The target was the PilZ domain of the Escherichia coli cellulose synthase catalytic subunit.

Target sequence: QVRRSHRVEMTMPAAIAREDGHLFSCTVQDFSDGGLGIKINGQAQILEGQKVNLLLKRGQQEYVFPTQVARVMGNEVGLKLMPLTTQQHIDFVQCTF

Starting nanobody, numbered sequentially along the chain: EVQLVESGGGLVQPGGSLTLSCAASGFTISTYQLAWYRQAPGKKRELVAGILTNGYIHYMDSVKGRFTISRDNAKNSVYLQMNSLRAEDTAVYYCAAFGGRPASEDYWGQGTLVTVSS

Predicted complex (target, then binder):
Amino acid sequence: QVRRSHRVEMTMPAAIAREDGHLFSCTVQDFSDGGLGIKINGQAQILEGQKVNLLLKRGQQEYVFPTQVARVMGNEVGLKLMPLTTQQHIDFVQCTF
Amino acid sequence: EVQLVESGGGLVQPGGSLTLSCAASGFTISTYQLAWYRQAPGKKRELVAGILTNGYIHYMDSVKGRFTISRDNAKNSVYLQMNSLRAEDTAVYYCAAFGGRPASEDYWGQGTLVTVSS
Repeated sequence: QVRRSHRVEMTMPAAIAREDGHLFSCTVQDFSDGGLGIKINGQAQILEGQKVNLLLKRGQQEYVFPTQVARVMGNEVGLKLMPLTTQQHIDFVQCTF
Repeated sequence: EVQLVESGGGLVQPGGSLTLSCAASGFTISTYQLAWYRQAPGKKRELVAGILTNGYIHYMDSVKGRFTISRDNAKNSVYLQMNSLRAEDTAVYYCAAFGGRPASEDYWGQGTLVTVSS
């Protein structure tokens, strides 16, 4: 994997939310400055290009990050982070450490 | 026959509490993402709370701290404990199950009415 030096591999429970309100459990398997690799638990109806929110927790605080689906391979999904505010970027970095 | 049946709705005064129950039959909830939605007259249905198979629990901002979702796989049921109820919580509440294994349709209950009124 070409980006191995910029990726953090991990197992972090998370959720994604479709625009229609459906929630799907997932596990964050790696992340980088601009995106995440996740594994959907079970089956989710999501497509490349679809906008979804990534839900993460640090402690008891939930954070919501807008993303776009970049690729789908079975239950493995690549998410591209949508543009974040400065505070959202800080929050994202802190949730992933 | 697959069914989700909500119960526990009713009329309650502001500040009061209710527990909603949702009993599933015809399928096992343990592999499903479970959620409660609500819909007030003339409004869009909105997600209230979800409890996911990986243990992730989500609440909409306006109910956080007041509502608690839980599941009991042995009783094939999901619950919503609603405390400190407000007039804006008045709605029909629906239980839903989705994203199960094997791949299956979303399942929805017929709803239970909660009215918060003084």

None of these binders was made or assayed, and all structures and binding effects are predictions.

The first step combined three binder substitutions: Leu52 to Ala and Tyr56 to Phe in CDR2, and Gly100 to Ile in CDR3. Leu52 had touched target Leu23 and Ser25, while Gly100 grazed target Gln43. Tyr56 had rested against target Ala14, Ala15, Leu55, Lys57 and Glu62, hydrogen-bonding to the last. Together, the substitutions made the nanobody bind about as well in the prediction, so the starting design remained the running best. Ala52 lost target Ser25, Phe56 exchanged the hydrogen bond for contacts with target Pro13 and Leu56, and Ile100 bonded backbone to backbone with target Gln43. Gains and losses may have cancelled.

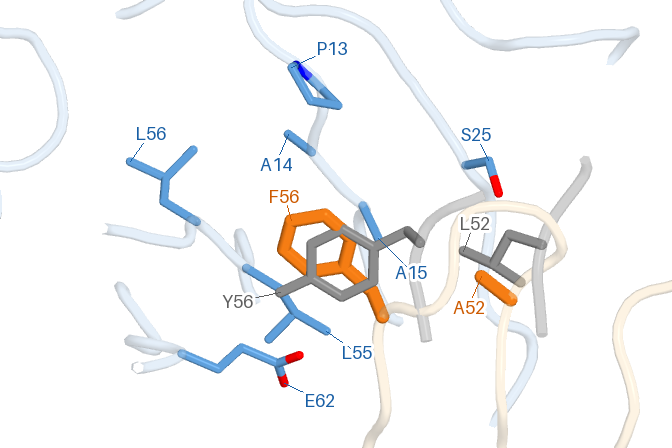
Tyr56 to Phe and Leu52 to Ala, with old side chains gray, new ones orange, and target residues including Ala15, Ser25 and Glu62 blue. Each close-up shows one of several predicted models, with close polar atoms joined by dashes; some don't hold up in repeat predictions, and the text doesn't count them.

The second step changed Asn54 to Val in CDR2. The asparagine had touched target Ser25 and hydrogen-bonded to the target backbone at Ala14 and Cys26. As modeled, the substitution appeared to impair binding severely. No reliable pose emerged, plausibly because valine's side chain cannot form those bonds.

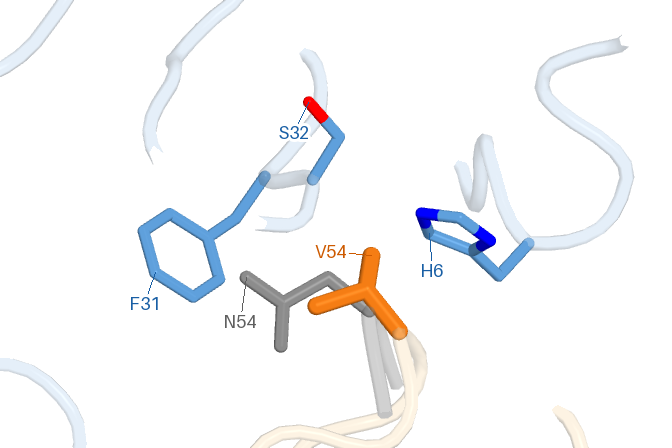
Asn54 to Val, with the old binder overlaid on the new pose, near target His6, Phe31 and Ser32.

The third step changed Tyr56 to Ile, removing the ring that lay on the target patch around Ala15 and Leu55. The predicted consequence was greatly weakened binding. The binder could not be placed with confidence, suggesting that a shorter, branched side chain could not replace an aromatic one here.

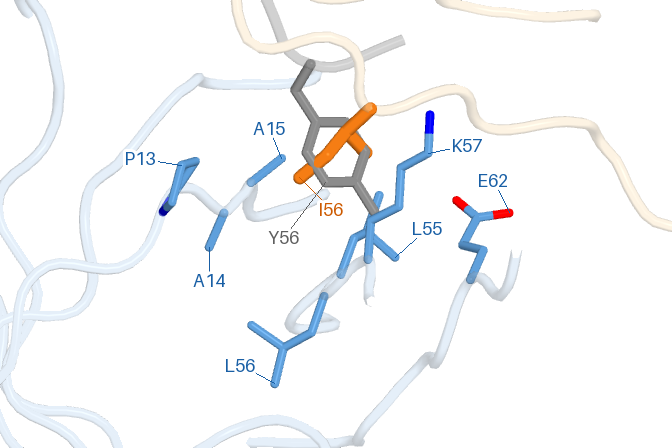
Tyr56 to Ile beside target Ala15, Leu55 and Glu62.

The fourth step changed Ile57 to Trp, at a CDR2 position whose backbone had hydrogen-bonded to target Lys57. This variant's computed affinity sank below that of the running best. Its pose was uncertain, so contacts offered no explanation, although the bulky indole may have disturbed the loop.

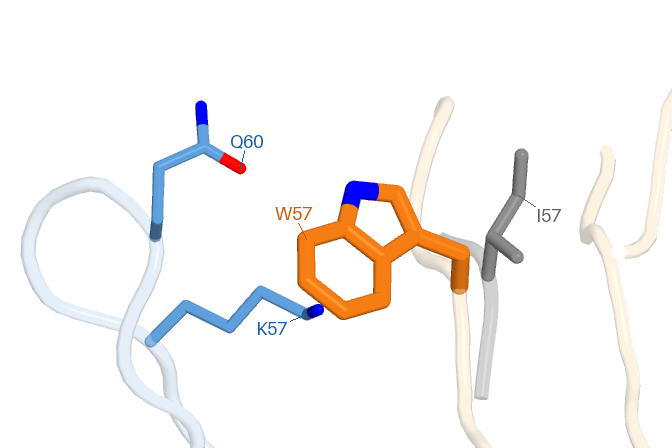
Ile57 to Trp near target Lys57 and Gln60.

The fifth step changed Phe98 to Trp in CDR3, where the phenyl ring had leaned on target His22 and Leu23. The predicted outcome was a gain of affinity, and the variant became the running best. Trp98 kept both contacts, reached target Phe24 and hydrogen-bonded to the backbone of target Leu23. The indole probably suited this strand by offering both a broader surface and an NH donor.

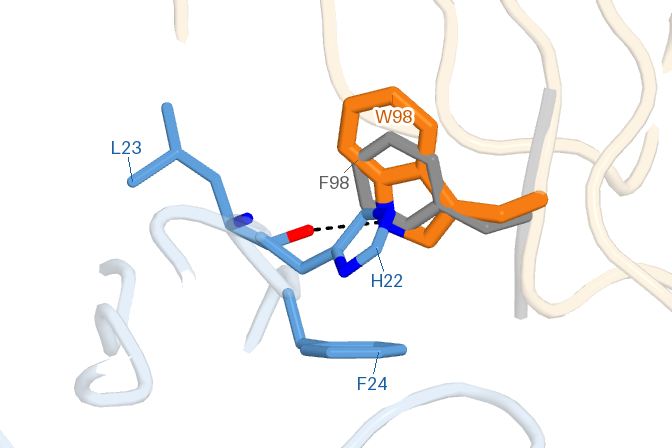
Phe98 to Trp beside target His22, Leu23 and Phe24.

The sixth step changed Tyr56 to Phe alone, deleting the hydroxyl that had bonded to target Glu62. This made the nanobody bind worse in the model. Phe56 kept the ring contacts and added target Leu56, which apparently did not compensate for the missing bond in this background.

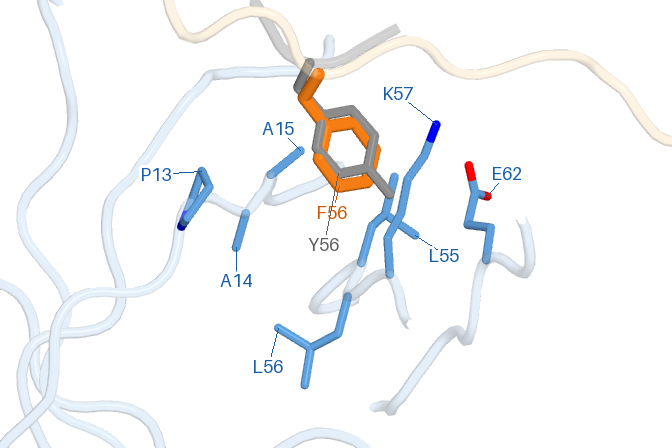
Tyr56 to Phe among target Ala15, Leu55, Leu56 and Glu62.

The seventh step combined Gln33 to Asn in CDR1 with Leu52 to Ala and Tyr56 to Phe. Gln33 had touched target Phe24 and hydrogen-bonded to target Ser25 and the backbone of target Asn41. Leu52 had contacted target Leu23 through Ser25, and Tyr56 had held its patch and its bond to target Glu62. Modeled together, the substitutions appeared to enhance binding, and all three were carried forward. Asn33 lay against target Leu23, Ala52 against target Leu23 and Ser25, and Phe56 gained target Pro13 and Leu56 while leaving Glu62. Binder framework residue Tyr37 gained hydrogen bonds to the target backbone at Asp20 and His22, although binder Asn54 and Ile57 each lost a bond. The smaller side chains may have let the nanobody settle differently, but no single substitution could be credited from this step.

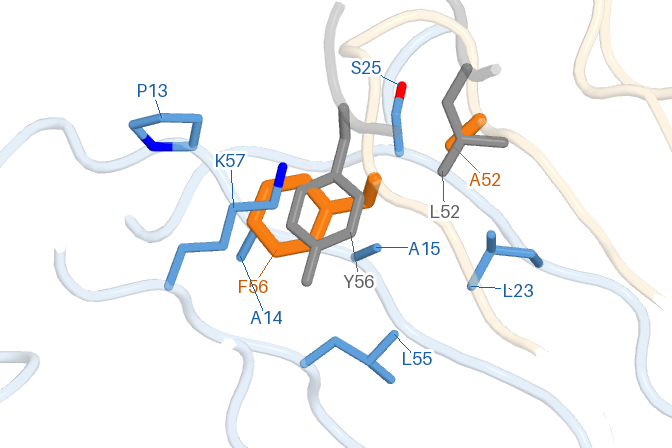
Tyr56 to Phe and Leu52 to Ala with target Pro13, Leu23, Ser25 and Leu55.

The eighth step changed His58 to Ile in CDR2, where histidine by then touched only target Leu23. The computed consequence was strengthened binding, giving a new running best. Ile58 contacted both target Leu23 and Leu55, and an aliphatic side chain probably matched these leucines better than a polar imidazole did.

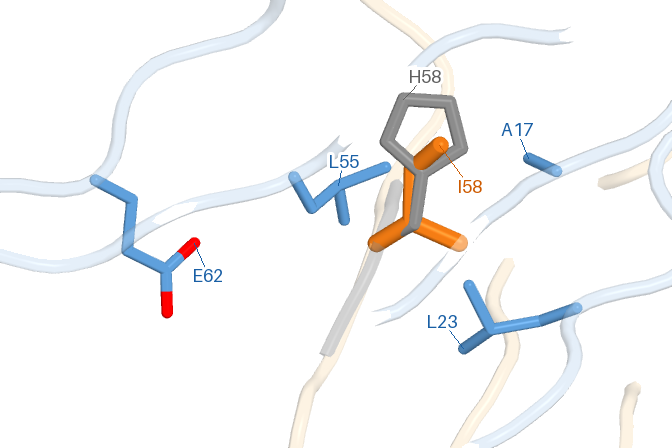
His58 to Ile among target Ala17, Leu23, Leu55 and Glu62.

The ninth step changed Ile51 to Trp, at a CDR2 position in only marginal contact with target Leu23. The variant's expected affinity fell far below that of the running best. Trp51 was equally peripheral, but binder Asn33 lost its packing against target Leu23 and binder Gly99 its backbone bond to target Gln43. The large ring may have acted indirectly by displacing neighboring loops.

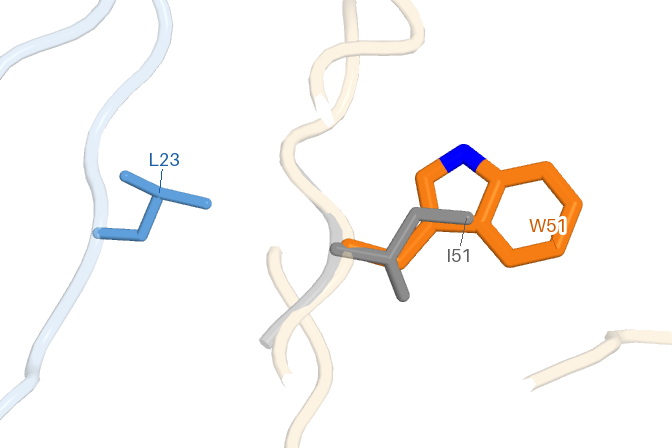
Ile51 to Trp near target Leu23.

The tenth step combined Ala52 to Leu, Phe56 to Tyr and, in CDR3, Ala103 to Ser. Ala52 had contacted target Leu23 and Ser25, Phe56 had covered target Pro13 through Ala15 and Leu55 through Lys57, and Ala103 had brushed target Gln43. The predicted outcome was a large loss of affinity, with no dependable pose. The restored bulk at positions 52 and 56 may no longer have fitted, though the three effects could not be separated.

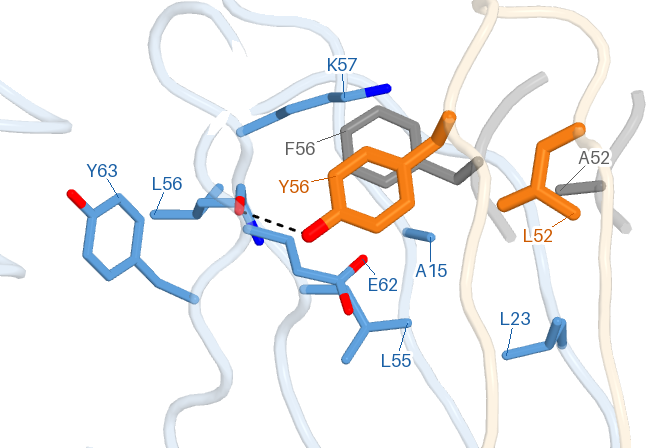
Phe56 to Tyr and Ala52 to Leu with target Ala15, Leu23, Leu55 and Glu62.

The eleventh step changed Asn33 to Leu. In the running best, this asparagine both touched target Leu23 and hydrogen-bonded to its backbone. The substitution was predicted to make the nanobody bind far worse, and no convincing complex was obtained. Because leucine is similar in size but nonpolar, loss of the amide was a likely cause.

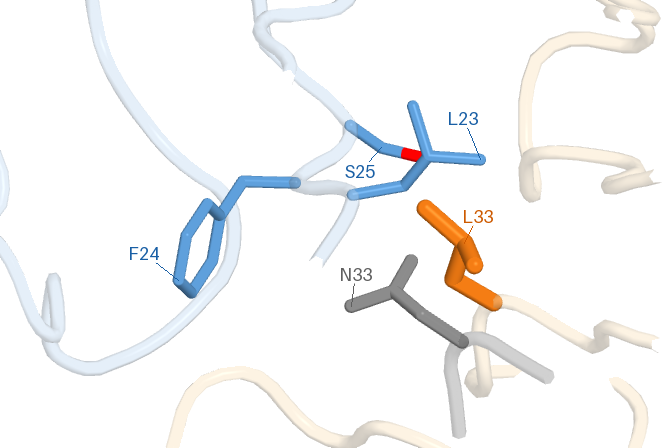
Asn33 to Leu beside target Leu23, Phe24 and Ser25.

The twelfth step changed Phe56 to Tyr alone, adding a hydroxyl to the ring that bridged the target strands around Ala15 and Leu55. In the model, this appeared to impair binding. Tyr56 retained the packing and hydrogen-bonded to the target backbone at Pro13 and Lys57, so the contacts did not readily explain the loss. It did not recover its bond to target Glu62, however, and the hydroxyl may have repaid the cost of leaving water only in the earlier arrangement.

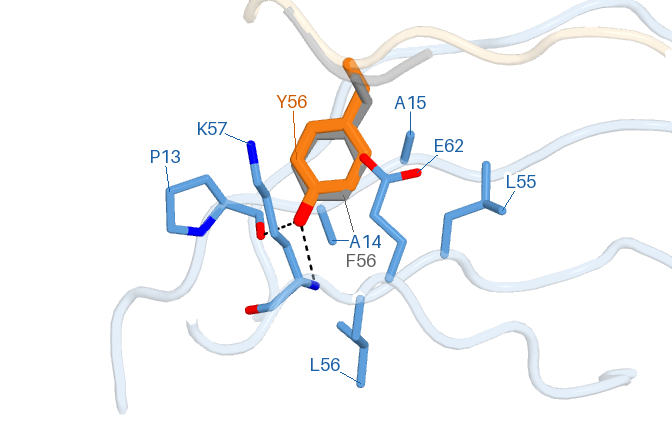
Phe56 to Tyr among target Pro13, Leu55, Lys57 and Glu62.

The thirteenth step returned Trp98 to Phe, removing the indole that had spanned target His22 through Phe24 and bonded to the backbone of target Leu23. The predicted consequence was weakened binding. Phe98 touched the same residues without that bond, and binder Asn33 and Tyr37 also lost bonds to this strand's backbone. This supported a role for the indole NH.

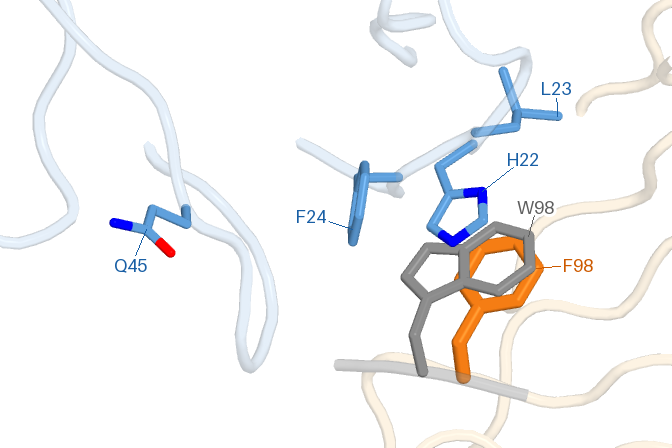
Trp98 to Phe with target His22, Leu23, Phe24 and Gln45.

The fourteenth step changed Trp98 to Asp, placing a small, charged side chain where the indole had covered target His22 through Phe24. The variant's computed affinity dropped far below that of the running best. Asp98 touched and hydrogen-bonded to target His22 but reached neither Leu23 nor Phe24, suggesting that a polar contact could not replace aromatic coverage.

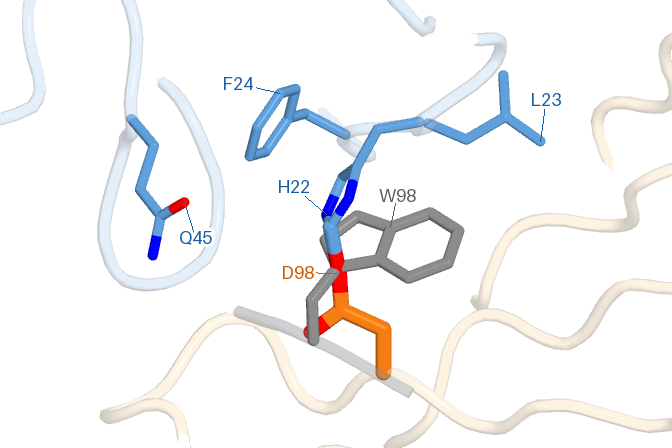
Trp98 to Asp with target His22, Leu23, Phe24 and Gln45.

The best design overall came from the eighth step and carried Gln33 to Asn, Leu52 to Ala, Tyr56 to Phe, His58 to Ile and Phe98 to Trp. It was predicted to bind far better than the starting nanobody, through a confidently modeled interface.

Final sequence: EVQLVESGGGLVQPGGSLTLSCAASGFTISTYNLAWYRQAPGKKRELVAGIATNGFIIYMDSVKGRFTISRDNAKNSVYLQMNSLRAEDTAVYYCAAWGGRPASEDYWGQGTLVTVSS

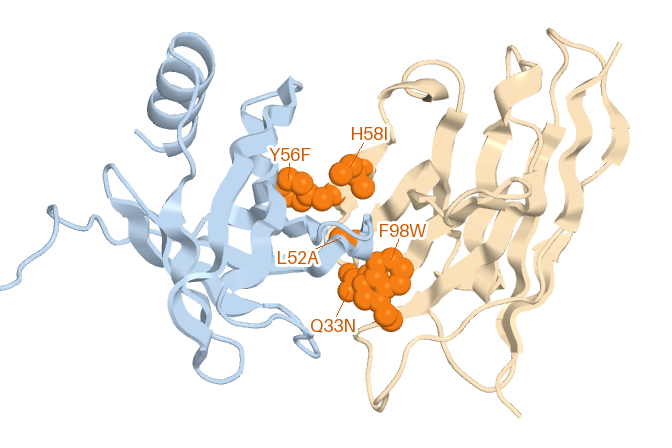
The final complex, with the target pale blue, the binder pale orange, and side chains that differ from the start as orange spheres.

The predictions favored a binder that covered the target strand from His22 to Ser25 while hydrogen-bonding to its backbone. On the binder, this meant an indole at 98, a short amide at 33 alongside a small residue at 52, and an aliphatic side chain at 58 to bridge target Leu23 and Leu55. An aromatic ring was favored at binder position 56, with Phe preferred to Tyr only after the surrounding substitutions. Binder Tyr37, Thr53, Asn54, Gly99 and Asp106 supplied further hydrogen bonds. The predictions disfavored nonpolar replacements for the binder's amides at 33 and 54, tryptophan at 51 or 57, and loss of the aromatic ring at 56 or 98.